Researcher: The target is a bacterial GIY-YIG domain-containing protein: MTRAWVYMLTNRPDGVLYTGMCNADLRRRIWEHREGGGSSFTHKYNCKRLVWFSGFVDVTAAAEQERRMKRWKRVWKVELIEQANPDWRDLYPDISG

The starting binder is: SALLRIFIYNFKIFAILSKIFLKEAEDALAKGKGSRKENKAAIAEIKKMIKKEEATIARLEAQ

In silico complex, binder last:
Amino acid sequence: MTRAWVYMLTNRPDGVLYTGMCNADLRRRIWEHREGGGSSFTHKYNCKRLVWFSGFVDVTAAAEQERRMKRWKRVWKVELIEQANPDWRDLYPDISG
Amino acid sequence: SALLRIFIYNFKIFAILSKIFLKEAEDALAKGKGSRKENKAAIAEIKKMIKKEEATIARLEAQ
């Protein structure tokens, strides 16, 4: 079963991107970012829109992927987003139930 | 499910990019750019990641 999540937040379509990782409760982690308590970066740039996420059964693999994605050129991050979410919709309602 | 299809696509993209990065690291080693030891370590790590990514794709597609 899914044990970890890698995700991307933005402030608006084609906006500032934040890449993050969490172990178990994606919904709670995104809620924390939306309330301004997730990180100084997402608070500063108002990154509240969940535009991409992926589940991992291997926590180490998720941590490795998050580390690599933070160094990726923007074009590849945008490619991941637009493959399944071309309009940069906020996906938070989809994970909340 | 739609989520399963999205995760399969994500890992396929991960694998494609890992293979591009592998080729870049192999080219750097061949040209003698940077540290030979670091380039060899990077190549080994990327190959390991590709194997994990492809195994994940296979597992997800089998569901």

All structures, and all verdicts on whether binding rises, falls or holds, are computed rather than measured.

What does the binder replacement Ile6→Tyr do? Ile6, in the first helix, touches target Ala84.

Modeller: It is predicted to be deleterious. Tyr6 keeps that contact, meets target Phe53 and hydrogen-bonds to its backbone, so the contacts don't explain the loss.

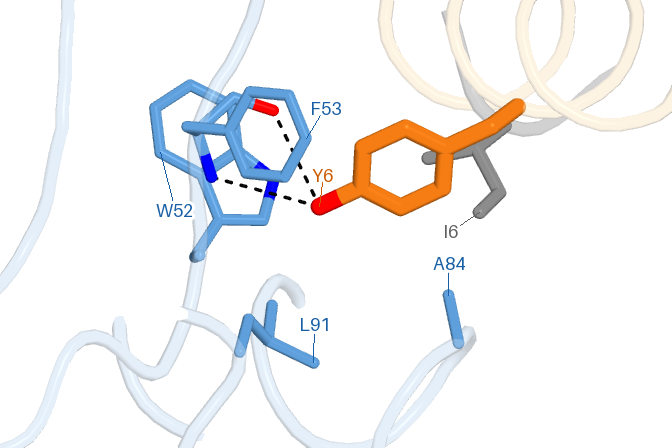
Ile6→Tyr near target Phe53 and Ala84, with the old side chain gray, the new one orange and target residues blue. Each close-up shows one of several predicted models, with close polar atoms joined by dashes; only those that persist from model to model count as bonds in the text.

Researcher: And Ile13→Met? Ile13 rests against target Leu80 and Gln83.

Modeller: Predicted binding is much weaker, with no reliable placement of the binder. Flexible methionine may fit this spot less snugly.

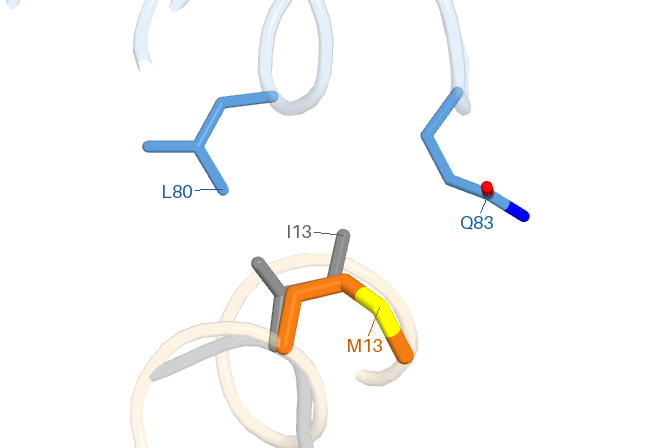
Ile13→Met beside target Leu80 and Gln83.

Researcher: Binder Leu17 lies against target Trp72 and Trp76. What about Leu17→Met?

Modeller: It is predicted to destabilize the complex greatly, leaving the binding mode uncertain. An unbranched chain may be too mobile to settle against the tryptophans.

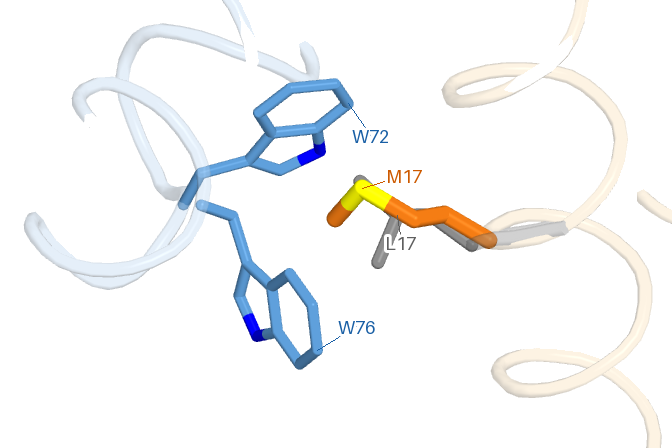
Leu17→Met beside target Trp72 and Trp76.

Researcher: And Leu17→Ile, facing the same tryptophans?

Modeller: Predicted binding is much stronger, and this becomes the parent, the design that further replacements build on. Ile17 touches both rings, while binder Phe21 gains contact with target Trp76 and binder Tyr9 hydrogen-bonds to target Glu79. Branching at the beta carbon, next to the backbone, may seat the helix better.

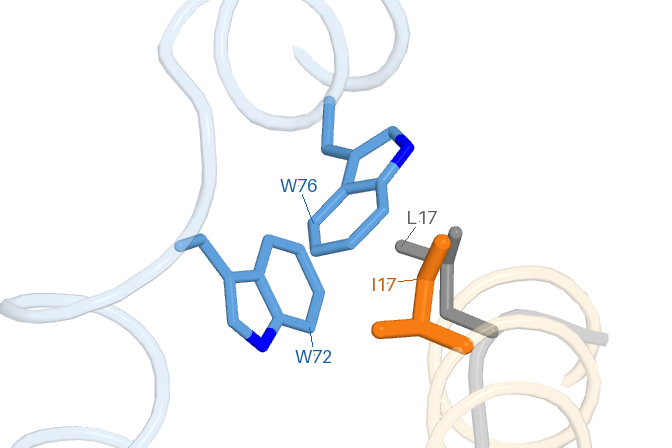
Leu17→Ile beside target Trp72 and Trp76.

Researcher: Binder Ser18 hydrogen-bonds to target Arg68. How does Ser18→Glu fare?

Modeller: It is predicted to be strongly deleterious, and no dependable complex emerges. Glutamate could in principle pair with arginine, but it may be too large here.

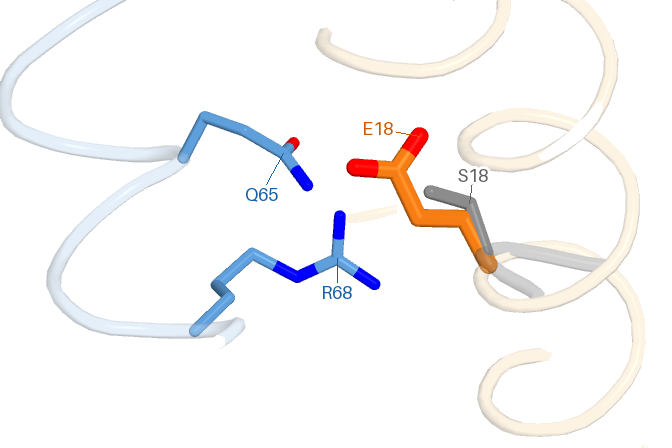
Ser18→Glu near target Gln65 and Arg68.

Researcher: What about Phe7→Leu? The ring covers target Trp5, Phe53, Ser54 and Gly55.

Modeller: Predicted binding falls sharply. Leu7 only grazes Ser54 and Gly55, and binder Leu3 loses Phe53. These target strands probably need a broad, flat partner.

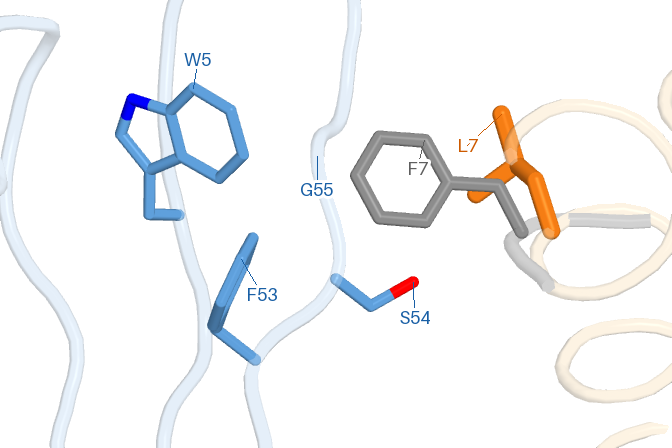
Phe7→Leu with target Trp5, Phe53, Ser54 and Gly55.

Researcher: In the parent, Ile13 touches target Leu80. What does Ile13→Phe do?

Modeller: It is predicted to stabilize the complex and is carried forward. Phe13 keeps Leu80 and reaches target Trp72, Trp76 and Glu79, probably filling this largely hydrophobic patch more completely.

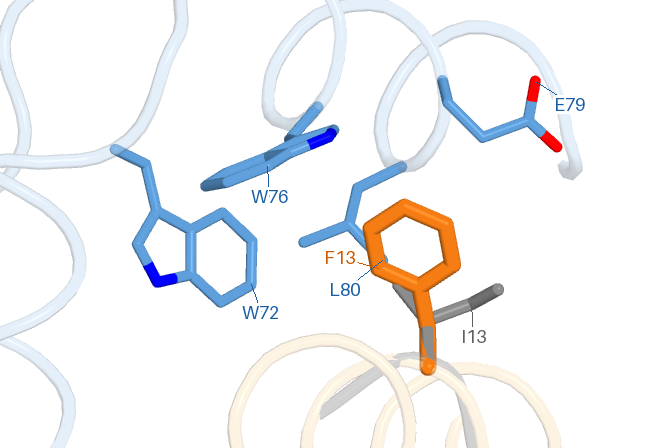
Ile13→Phe among target Trp72, Trp76, Glu79 and Leu80.

Researcher: And Ile17→Val, where isoleucine meets target Trp72 and Trp76?

Modeller: That is predicted to be neutral, so Ile17 stays. Valine keeps both contacts and is also beta-branched, suggesting that shape matters more than the extra carbon.

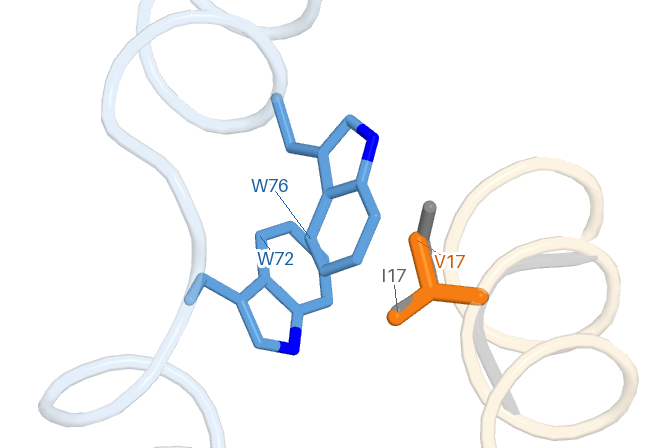
Ile17→Val beside target Trp72 and Trp76.

Researcher: This round has Phe7→Ile/Ile17→Tyr. Phe7 sits on the target strands around Phe53, and Ile17 on the tryptophan pair. What happens?

Modeller: Predicted binding is far weaker, and the binder cannot be placed with confidence. Losing the ring at 7, crowding at 17, or both could be responsible.

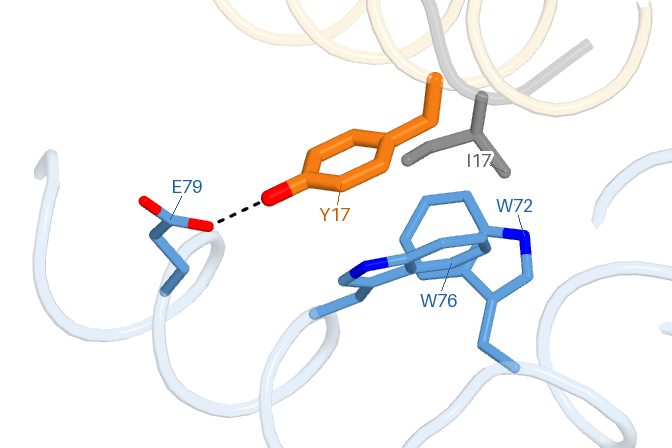
Ile17→Tyr near target Trp72, Trp76 and Glu79.

Researcher: Binder Phe11 contacts target Phe56. What about Phe11→Leu?

Modeller: It is predicted to destabilize the complex severely. Leu11 has no lasting target contact. Despite new contacts elsewhere, binder Leu3 and Phe7 both lose target Phe53, and Phe7 also loses target Trp5. The aromatic pairing may hold this end of the helix down.

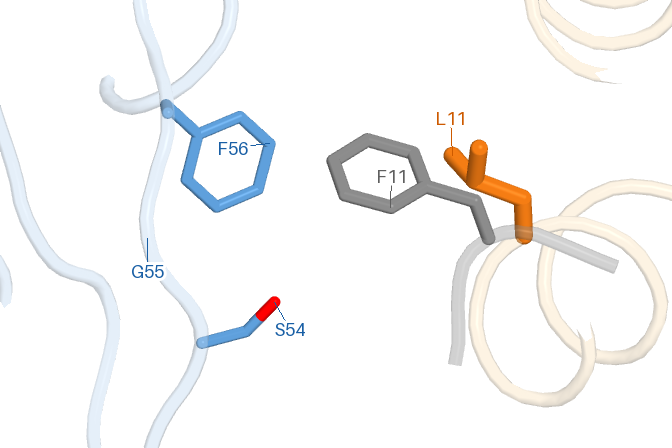
Phe11→Leu near target Ser54, Gly55 and Phe56.

Researcher: And Phe11→Arg, at that same contact with target Phe56?

Modeller: This is predicted to be highly deleterious, with no trustworthy bound structure. A flexible, charged side chain is probably a poor substitute for ring-against-ring packing.

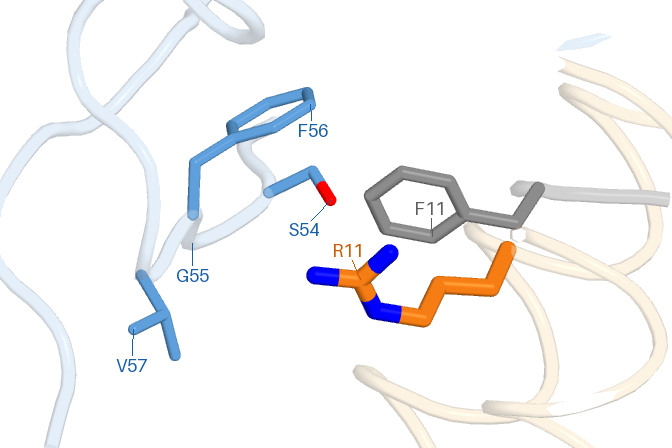
Phe11→Arg near target Gly55, Phe56 and Val57.

Researcher: What does Phe13→Arg do? Phe13 spans target Trp72, Trp76, Glu79 and Leu80.

Modeller: Predicted binding is about unchanged, and the parent keeps Phe13. Arg13 retains Leu80 and forms a salt bridge with Glu79, which may offset the lost tryptophan contacts.

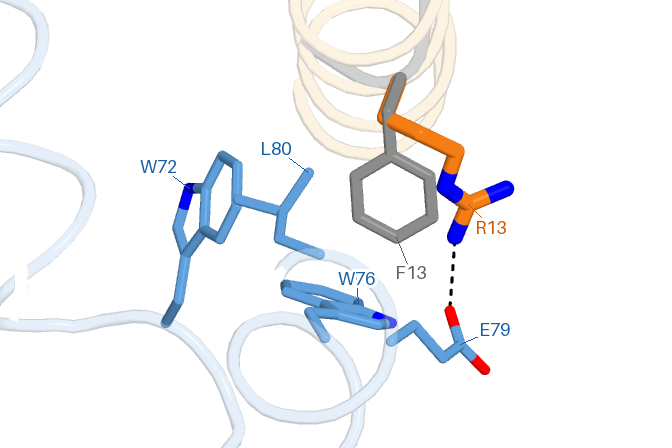
Phe13→Arg among target Trp72, Trp76, Glu79 and Leu80.

Researcher: How about Tyr9→Gly/Ile46→Asn? Tyr9 hydrogen-bonds to target Glu79 and touches Gln83, while Ile46, in the binder's second helix, makes no consistent target contact.

Modeller: The pair is predicted to be beneficial, and both enter the parent. The Gly9 backbone hydrogen-bonds to Gln83. Asn46 hydrogen-bonds to target Arg68, which also gains a salt bridge with binder Glu45. These polar links may explain the gain, but neither replacement can be credited alone.

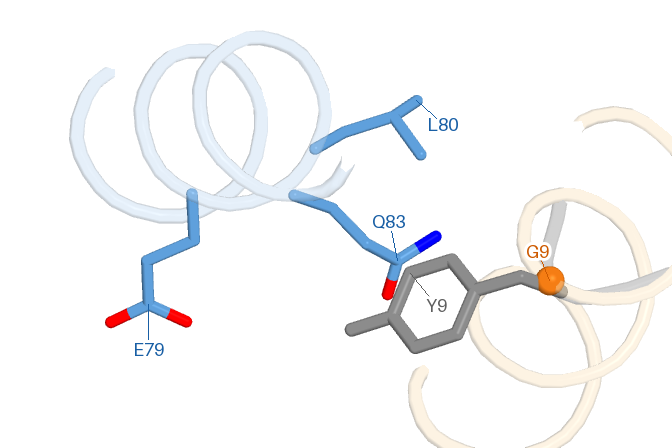
Tyr9→Gly near target Glu79, Leu80 and Gln83.

Researcher: And Phe14→Asn/Ile17→Phe? Phe14 nestles against target Trp52, Gln65 and Trp72, and Ile17 against Trp72 and Trp76.

Modeller: Predicted binding drops steeply, and no convincing arrangement appears. Asparagine may leave a hydrophobic gap, and phenylalanine may be too bulky at 17, but this round cannot separate the effects.

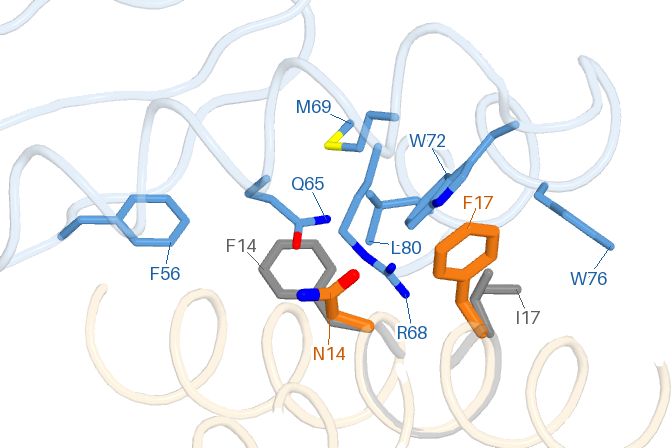
Phe14→Asn/Ile17→Phe near target Gln65, Trp72 and Trp76.

Researcher: What about Asn10→Thr/Phe13→Val? Asn10 hydrogen-bonds to target Trp52 and Ser54, and Phe13 covers the tryptophan pair, Glu79 and Leu80.

Modeller: Together they are predicted to destabilize the complex greatly. Thr10 loses those hydrogen bonds, Val13 keeps only Leu80, and binder Leu3 and Phe7 lose target Phe53. Both new side chains may be too short, though their separate costs are unknown.

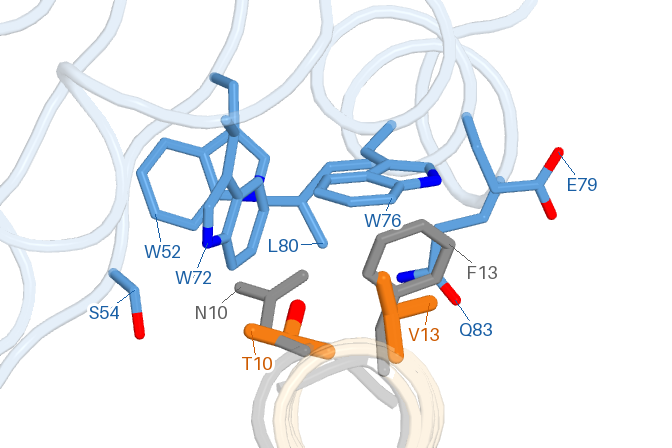
Asn10→Thr/Phe13→Val near target Trp52, Ser54, Trp72 and Leu80.

Researcher: And Phe21→Met/Asn46→Asp? Phe21 touches target Trp72 and Trp76, and Asn46 hydrogen-bonds to target Arg68.

Modeller: The combination is predicted to be neutral, so the parent stands. Met21 trades Trp72 for Arg68, and Asp46 forms a salt bridge with that arginine. Binder Glu24 and Lys48 also pair with target Lys73 and Glu64, respectively. The added charge pairs may just balance the lost aromatic packing.

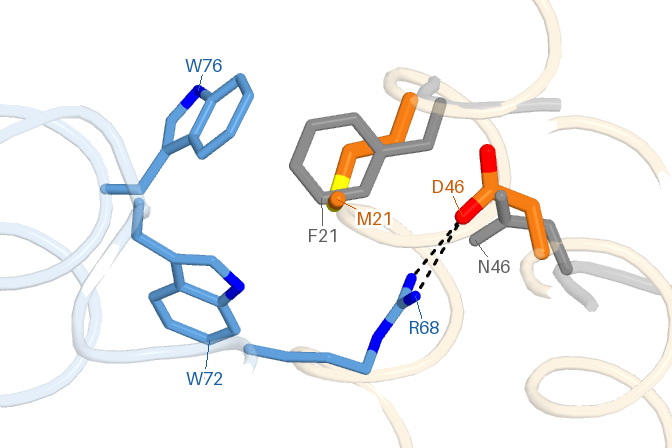
Phe21→Met/Asn46→Asp near target Arg68, Trp72 and Trp76.

Researcher: Which design ranks best overall?

Modeller: The one carrying Tyr9→Gly/Ile13→Phe/Leu17→Ile/Ile46→Asn, with a confidently modelled interface and much stronger predicted binding than the start: SALLRIFIGNFKFFAIISKIFLKEAEDALAKGKGSRKENKAAIAENKKMIKKEEATIARLEAQ

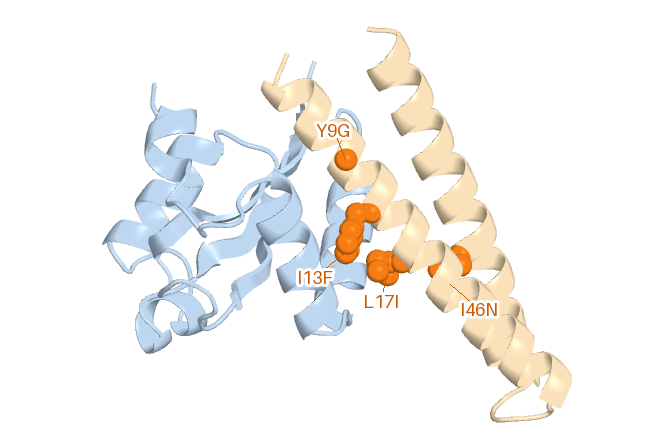
The whole complex, with the target pale blue, the binder pale orange and side chains that differ from the start as orange spheres.

Researcher: What does this target want from a binder?

Modeller: The predictions favor a largely hydrophobic face on the first helix. Phenylalanines at binder positions 7 and 11 cover the target strands, and a beta-branched isoleucine or valine at 17 meets target Trp72 and Trp76. Position 13 does best reaching both target Glu79 and Leu80, as phenylalanine or arginine. Binder Asn10 and Phe14 look worth keeping, although neither is replaced alone.

Around target Arg68, the predictions favor polar partners: a small serine at binder position 18, glutamate at 45, and asparagine or perhaps aspartate at 46, where the evidence comes only from paired replacements.

They disfavor leucine at 7 or 11, arginine at 11, methionine at 13 or 17, tyrosine at 6, glutamate at 18, and possibly aromatic rings at 17.